# Designing a nanobody against a DUF4265 protein

The target is a DUF4265 domain-containing protein from Pseudonocardiaceae, and the sequence used may be just one domain of it. The binder is a 117-residue nanobody (VHH).

Target sequence: MGEPEQLFKVIFDLPKRSPTWPPYATEGLWAERVGVDTVRLRNVPFYARGVAFRDTVRVRVDLEREKLVFVERVAESGYSTVRLIVDDAAVAVVEAVLDAADCWWEIDNTGLLWAVGVPPEVDYAALRQELLRLRVEAGIDLEEGVLGGGHRRSDVG

Starting nanobody: QVQLVESGGGLVQAGGSLRLSCAASGISLRFAVLAWYRQDPGKQRALVARILFNGAADYDDSVKGRFTISRDNAKNTVHLQMNSLKPEDTAVYYCNAYDMSTDTDYWGQGTQVTVSS

Folding the sequences together gives this model.
């Protein structure tokens, strides 16, 4: 039985995009140390934008909160962050689509908000097309939190 | 086009009740974050109540226990049940829907609530 990697919680301040969203002031993500003031993210954000699973980020110690706090992204992993709102009736079909694409996903405590990590080797244009089809047919909604370099909008050729 | 239309405002005596309703067209409220705001003359709109897509609700302290926000996704509506009304609840109330997928807020025209002592 191997010892788990030492993980630290990194606090991301969440600027309001709307007066009601996101519903929290901060989000904590688990991360592992990779340098003096840098960590690699070990889960997918539900709310934070601009970061993805396995990105390397700079942190600082916030003495008043006694927490590590996000400063900036220093290296992208190539993963994309996509969020879905998934009704109970759509769960099985969404899981099938995400499994087929070898995505990593986490589900919040309500069961409705899914945070999806899309691996860099995935054809995101094809995955996105499937998810948009489900948006119409199965009752989901979709938000792109950040796209990795191989997933950014360019012609897929 | 997206449209939110409030109804149910009016004049009511202190201690009374009103039920505000907001009907949406051009947008499904099913995945929206829904809210009611109030606006006093010369002030910015202030959040009164918010309800998430899972039904989880949060309230300004001044209305907790008296007001209840609810959503009816089948009818594409959001409501604010206002009980034990006080003169200080007098304001224009606005319906708001935030659509996460387009990062867009939509607002109703507002409905006047007046509570007489």
């Amino acid at each position: 039985m191997g010892e788990p990697e030492q993980l630290f919680k990194v606090i991301f301040d969440l600027p309001k995009r709307s007066p009601t969203w996101p519903p929290y002031a901060t989000e904590g993500l688990w991360a592992e140390r990779v340098g003096v003031d840098t960590v690699r993210l070990r889960n997918v954000p539900f709310y934070a934008r601009g970061v993805a699973f396995r990105d390397t980020v700079r942190v600082r110690v916030d003495l008043e909160r006694e927490k590590l706090v996000f400063v900036e992204r220093v290296a992208e992993s190539g993963y994309s962050t996509v969020r879905l709102i998934v009704d109970d009736a759509a769960v099985a079909v969404v899981e099938a689509v995400l499994d087929a694409a070898d995505c990593w996903w986490e589900i919040d405590n309500t069961g409705l908000l899914w945070a999806v990590g899309v691996p860099p080797e995935v054809d995101y244009a094809a995955l996105r097309q499937e998810l948009l089809r489900l948006r119409v047919e199965a009752g989901i909604d979709l938000e792109e939190g950040v796209l990795g370099g191989g997933h950014r909008r360019s012609d897929v050729g | 086009q997206v449209q939110l239309v409030e109804s149910g405002g009016g004049l009511v005596q202190a201690g009374g009740s009103l039920r505000l309703s907001c009907a949406a067209s051009g947008i499904s409220l099913r995945f929206a974050v829904l809210a009611w705001y109030r606006q006093d003359p010369g002030k910015q709109r202030a959040l009164v109540a918010r309800i998430l897509f899972n039904g989880a609700a949060d309230y300004d302290d001044s209305v907790k226990g008296r007001f209840t926000i609810s959503r009816d996704n089948a009818k594409n509506t959001v409501h604010l049940q206002m009980n034990s009304l006080k003169p200080e609840d007098t304001a224009v109330y606005y319906c708001n829907a935030y659509d996460m997928s387009t990062d867009t807020d939509y607002w109703g025209q507002g409905t006047q609530v007046t509570v007489s002592s």

The site combines a loop running from R17 to P23, strand residues I85 and I140 to E143, and helix residues R135 and V136. Loop residues D87, T110, L112 and G139 complete a surface that mixes hydrophobic side chains with charges, mostly acidic ones.

All the structures and binding effects here come from computation rather than measurement. A script chooses the mutations, and each mutant is built on and compared with the running best, initially the starting nanobody. Numbering is sequential along each chain and follows no antibody scheme.

## CDR2 and CDR3 at the target's W21 loop

Q: Is the F53L, N96H, D103E mutant predicted to bind the target more strongly?

A: No, it appears to bind far more weakly and is set aside. In the starting design, the binder's F53 rests against the target's W21 and I85, N96 grazes T20, and D103 forms a salt bridge with R17. The mutant has no reliable pose, so its contacts are unknown. Leucine removes an aromatic face, histidine adds a ring and glutamate lengthens the acid, but their effects cannot be separated here.

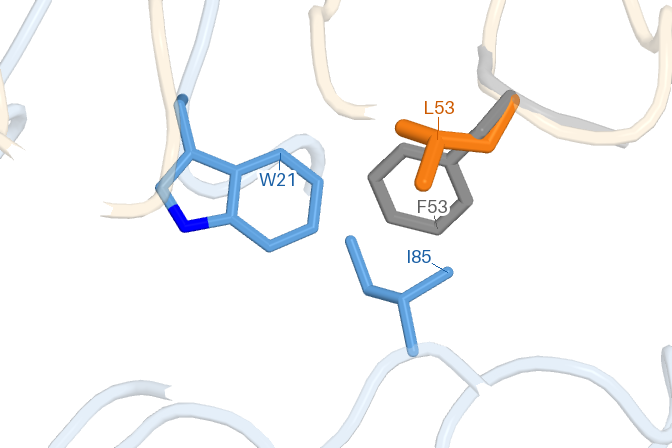
F53L near the target's W21 and I85, laid onto the earlier design's pose, with the old side chain gray, the new one orange and target residues blue. Only one of the repeated predictions is pictured each time, with dashes for its possible hydrogen bonds; the discussion ignores those that don't recur across predictions.

Q: Could you help me understand how R50Q affects recognition of the target?

A: Predicted recognition suffers, and the mutation is dropped. The binder's R50, in CDR2, lies against the target's T20. Glutamine is shorter and uncharged, and the model cannot place this mutant with confidence. Arginine's reach or charge may help seat the nanobody on this loop.

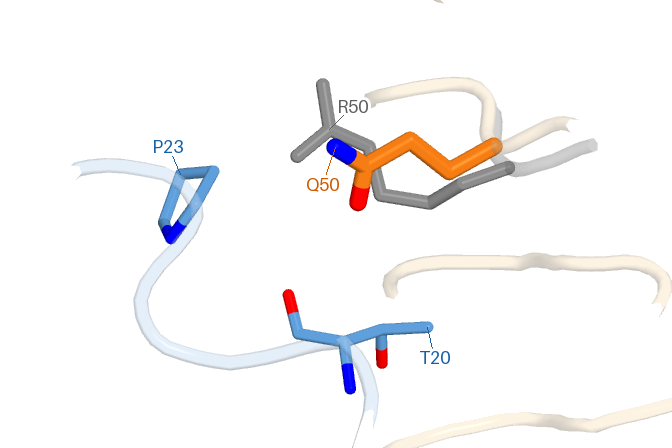
R50Q with the target's T20 and P23.

Q: Is the N54S mutant predicted to lose affinity for the target?

A: No, it gains predicted affinity and becomes the running best. Serine keeps the contact that asparagine makes with the target's T110, while the binder's nearby L52 gains contacts with the target's W21 and P23. The smaller side chain may let CDR2 settle closer, bringing a hydrophobic neighbour into play.

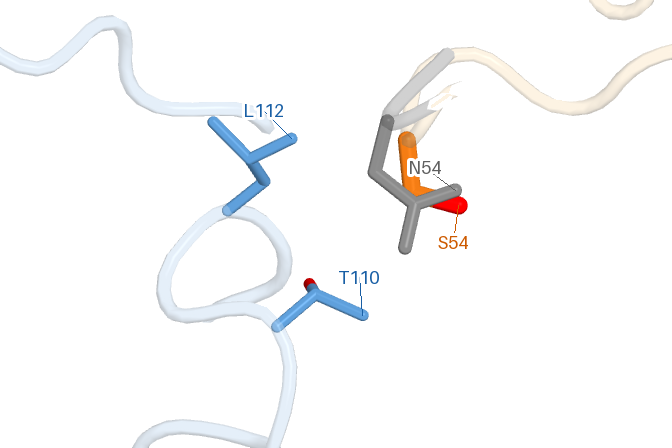
N54S with the target's T110 and L112.

## CDR1 and CDR3 across the strands and loops

Q: Would you classify the F31S, Y98L, S101A mutant as affinity-enhancing, affinity-reducing or neutral in the model?

A: Strongly affinity-reducing in the model, so it is discarded. In the running best, the binder's F31 in CDR1 covers the target's I85, D87 and G139 to D141. In CDR3, Y98 meets the target's S18 and W21, and S101 hydrogen-bonds to R135 and D141. The mutant gives up both rings and the serine's hydroxyl at 101, and no dependable complex emerges. Any of these losses could contribute.

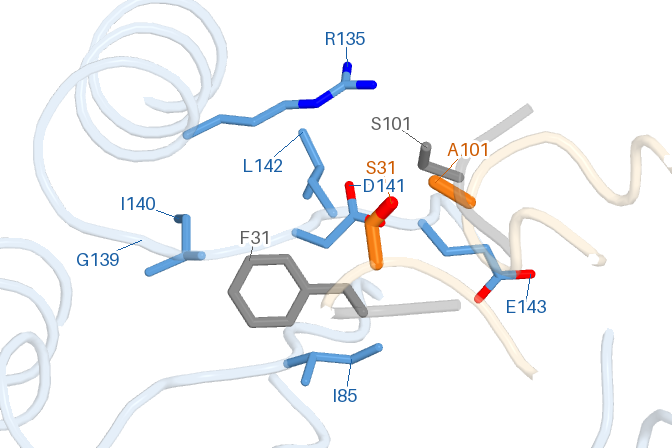
F31S and S101A, laid onto the earlier design's pose, with the target's I85, R135 and G139 to E143.

Q: Is Y98R expected to make the binder stickier to the target?

A: No, it is predicted to be much less sticky and is not kept. Tyrosine offers a broad, flat surface to the target's S18 and W21, whereas the arginine mutant finds no convincing pose. A flexible, charged chain probably replaces that ring poorly, and it may also be unwelcome near the target's R17.

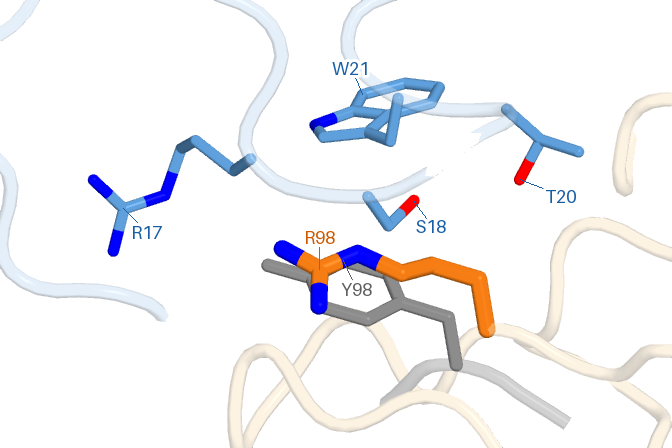
Y98R with the target's R17, S18, T20 and W21.

Q: How does the S28K mutant's modelled binding compare with that of the running best?

A: It is predicted to bind more tightly and takes over as the running best, with N54S retained. The binder's S28 in CDR1 has no steady target contact, and lysine only brushes the target's R135 and A138. These contacts do not explain the gain. Extra positive charge might suit the largely acidic site, although the lysine forms no salt bridge and R135 is itself positive.

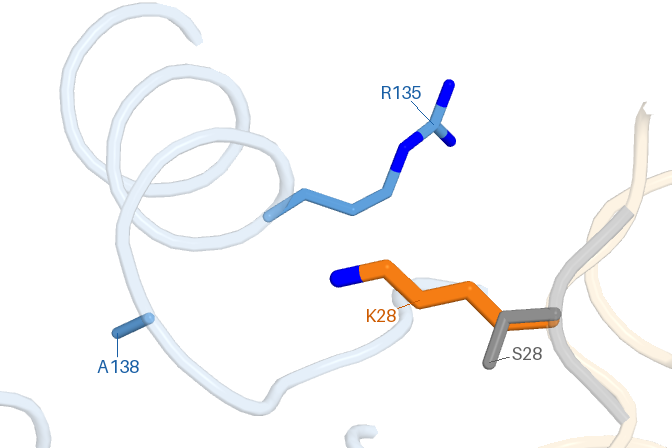
S28K with the target's R135 and A138.

Q: Is the F31L mutant predicted to bind the target more strongly?

A: No, it appears to bind far more weakly, so F31 stays. Phenylalanine spreads over the target's I85, D87, G139, I140 and D141, while the leucine mutant cannot be placed reliably. Since leucine is also hydrophobic, the ring's size and flatness probably matter. Glycine has no side chain, so the surface around G139 may allow a ring to lie especially close.

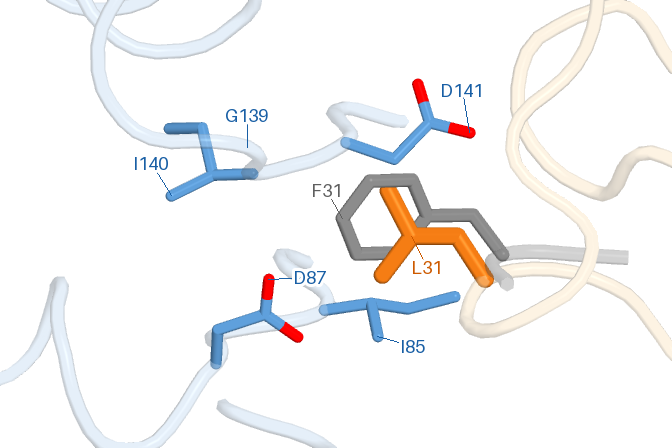
F31L with the target's I85, D87 and G139 to D141.

Q: What do F31L, S101R and D105Y together do to recognition of the target?

A: Predicted recognition suffers badly, and none is carried forward. Besides removing the binder's F31 ring, the mutant enlarges S101, which now only skims the target's R135 and D141 to E143. It also replaces D105, which hydrogen-bonds to the target's S18. No trustworthy pose results. F31L alone is already very damaging in the model, so this says little about the other mutations.

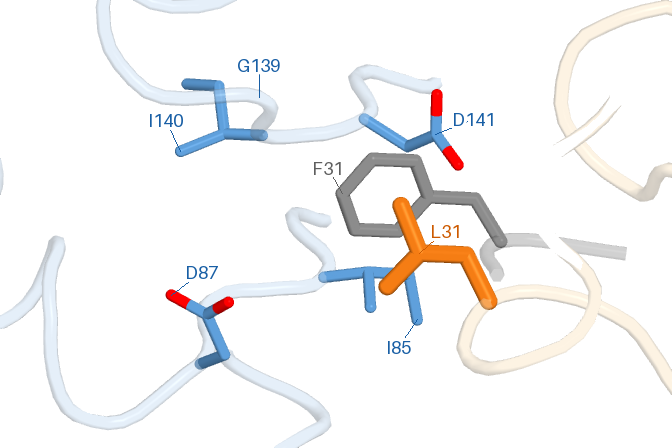
F31L in the triple mutant, with the target's I85, D87 and G139 to D141.

## Around the target's T110, W21 and S18

Q: Is the S54R mutant predicted to lose affinity for the target?

A: Yes, much of its predicted affinity is lost, and serine stays. The binder's S54 sits against the target's T110, but with arginine the binding arrangement becomes uncertain. A long, charged side chain may disturb the fit of CDR2. An acidic site evidently does not reward positive charge at every position.

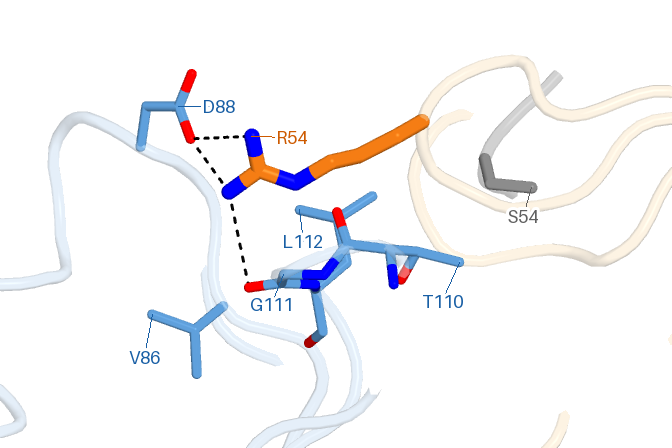
S54R with the target's V86, D88 and T110 to L112.

Q: In the model, is F53L on its own affinity-enhancing, affinity-reducing or neutral?

A: It is modelled as sharply affinity-reducing and is left behind. In the running best, the binder's F53 touches a hydrophobic patch made of the target's W21, I85 and L112. Leucine yields no credible pose, probably because it cannot span the patch as the ring does. This mutation could by itself account for the first mutant's result, leaving N96H and D103E unresolved.

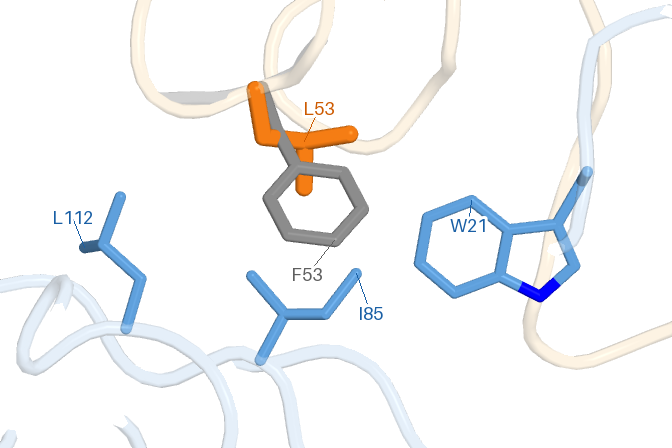
F53L, laid onto the earlier design's pose, with the target's W21, I85 and L112.

Q: Is D105V expected to make the binder stickier to the target?

A: No, the prediction is far less sticky, so D105 remains. This CDR3 aspartate hydrogen-bonds to the target's S18. Valine's side chain cannot form hydrogen bonds, and the model reaches no assured placement for it. The result suggests that this polar contact helps hold the target's loop.

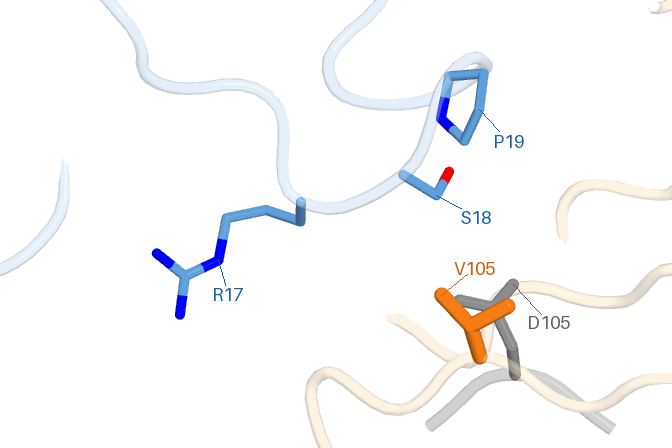
D105V with the target's R17, S18 and P19.

Q: How does the S54Y mutant's modelled binding compare with that of the running best?

A: It is predicted to bind more weakly and is not adopted. Tyrosine still contacts the target's T110, as serine does, so the ring can be accommodated, but it gains no new partner. The contacts leave the decline unexplained, though added bulk may make CDR2 sit less comfortably.

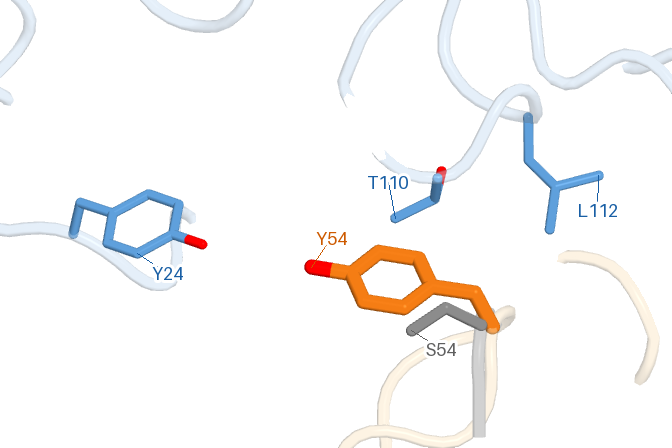
S54Y with the target's Y24, T110 and L112.

Q: Is the S54Q mutant predicted to bind the target more strongly?

A: No, it appears to bind much more weakly and is passed over. Serine's contact with the target's T110 gives way to an unresolved pose. Glutamine is polar and uncharged like serine and the original asparagine, but longer than either, which suggests that polarity alone is not enough.

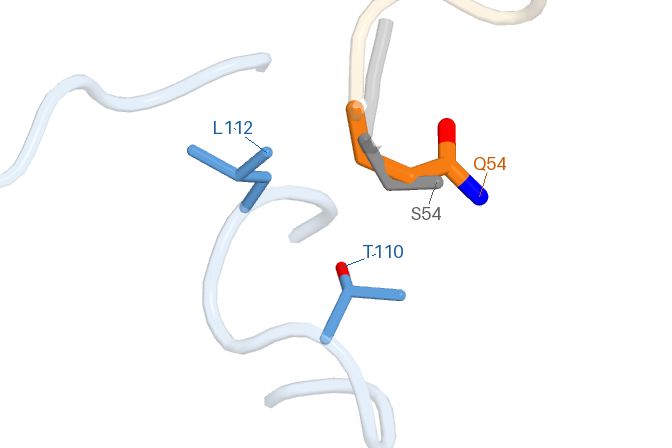
S54Q with the target's T110 and L112.

Q: Can you help me understand the effect of S54V on recognition of the target?

A: Modelled recognition suffers greatly, and serine is again retained. Valine puts a branched, nonpolar group beside the target's T110, and the complex is no longer placed with any certainty. Because valine fares worse than the much larger tyrosine, size cannot be the whole explanation. Serine's combination of smallness, polarity and tolerance of varied backbone shapes may be what suits this position.

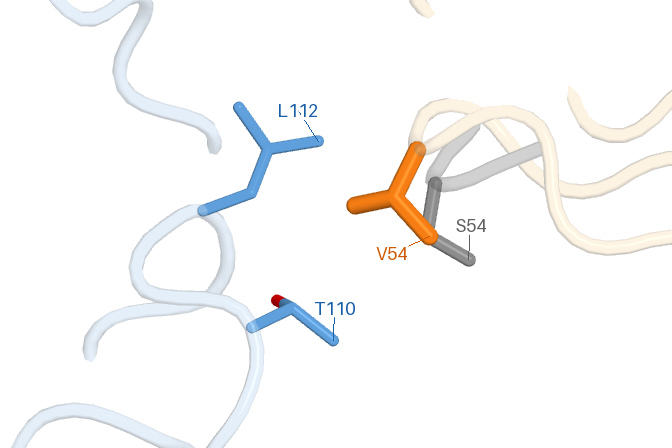
S54V with the target's T110 and L112.

## The acidic residues beside the target's I85

Q: Is the R30Y, F53H, S101N mutant predicted to lose affinity for the target?

A: Yes, the predicted loss is large, and the running best is unchanged. The binder's R30 in CDR1 forms a salt bridge with the target's D87 and leans on L112, and tyrosine cannot supply that charge. Histidine makes position 53 more polar against the target's hydrophobic patch, while asparagine enlarges the lightly engaged S101. With no reliable pose and no mutation isolated, the cause remains open.

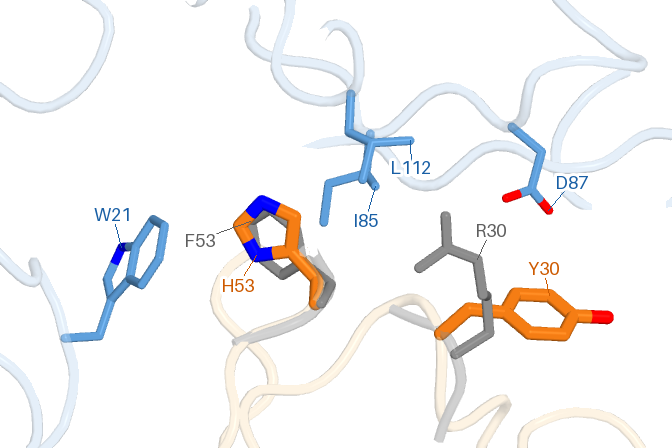
F53H and R30Y, laid onto the earlier design's pose, with the target's W21, I85, D87 and L112.

Q: Would you classify the A56V, D99S, M100I mutant as affinity-enhancing, affinity-reducing or neutral in the model?

A: Affinity-enhancing in the model, and all three mutations join N54S and S28K in the running best. In CDR3, the binder's D99 lies close to the target's D141, pairing like charges, whereas neutral serine just grazes it. Isoleucine at 100 keeps methionine's contacts with the target's W21 and E143 but loses I85. Position 56 in CDR2 has no steady target contact before or after. The binder's D103 also stops nestling against the target's R17, though their salt bridge survives.

Relief of charge repulsion is a plausible reason for the gain, but no mutation here is tested alone, so none can take the credit.

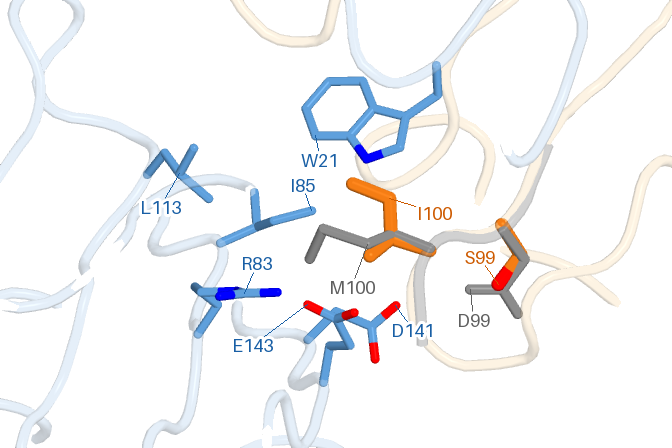
M100I and D99S with the target's W21, R83, I85, L113, D141 and E143.

Q: Are R30L, F31Q and D103W expected to make the binder stickier to the target?

A: No, it is predicted to be far less sticky, and they are discarded. The mutations remove the charges behind the binder's R30 salt bridge to the target's D87 and its D103 salt bridge to R17. They also replace the F31 ring beside the target's I85 and G139 with a flexible amide. The model offers no dependable pose. The result agrees with the other F31 mutants but cannot establish what either salt bridge is worth.

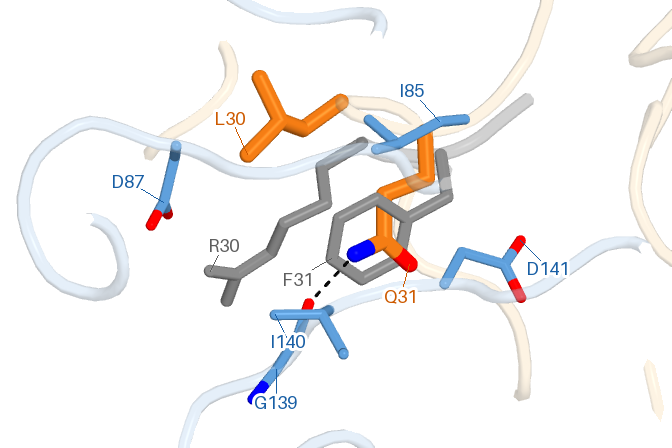
F31Q and R30L with the target's I85, D87 and G139 to D141.

## The complex as a whole

The overall best design carries S28K, N54S, A56V, D99S and M100I. It is predicted to bind far better than the starting nanobody, with moderate confidence in the modelled interface.

Final nanobody: QVQLVESGGGLVQAGGSLRLSCAASGIKLRFAVLAWYRQDPGKQRALVARILFSGVADYDDSVKGRFTISRDNAKNTVHLQMNSLKPEDTAVYYCNAYSISTDTDYWGQGTQVTVSS

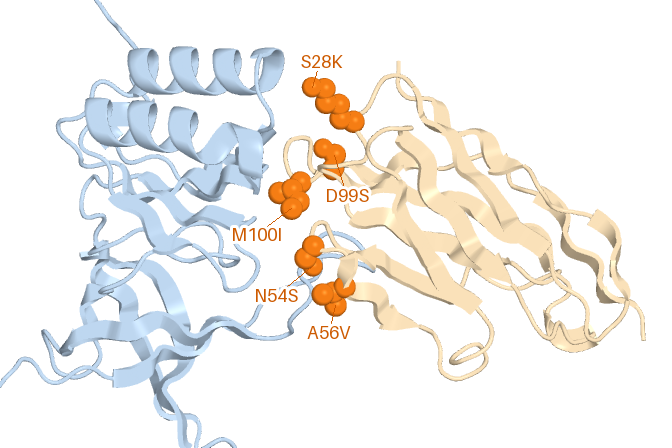
The whole final complex, with the target pale blue, the binder pale orange and side chains that differ from the start as orange spheres.

## What the target wants from a binder

The predictions favor aromatic rings at binder positions 31, 53 and 98. F31 covers the target's surface around I85 and G139, F53 spans W21, I85 and L112, and Y98 meets S18 and W21. The binder's V33, L52 and I100 add hydrophobic contacts around the target's W21.

Among polar residues, they favor R50 against the target's T20, D105 bonded to S18 and a small serine at 54 beside T110. The best design also keeps the binder's R30 paired with the target's D87, D103 with R17 and S101 with D141, although these are only tested in combination. Lysine at 28 helps for unclear reasons, and a neutral residue at 99 may help by avoiding repulsion from the target's D141.

The predictions argue against trading the rings for leucine at 31 or 53 or for arginine at 98, against glutamine at 50 and valine at 105, and against longer, bulkier or branched side chains at 54.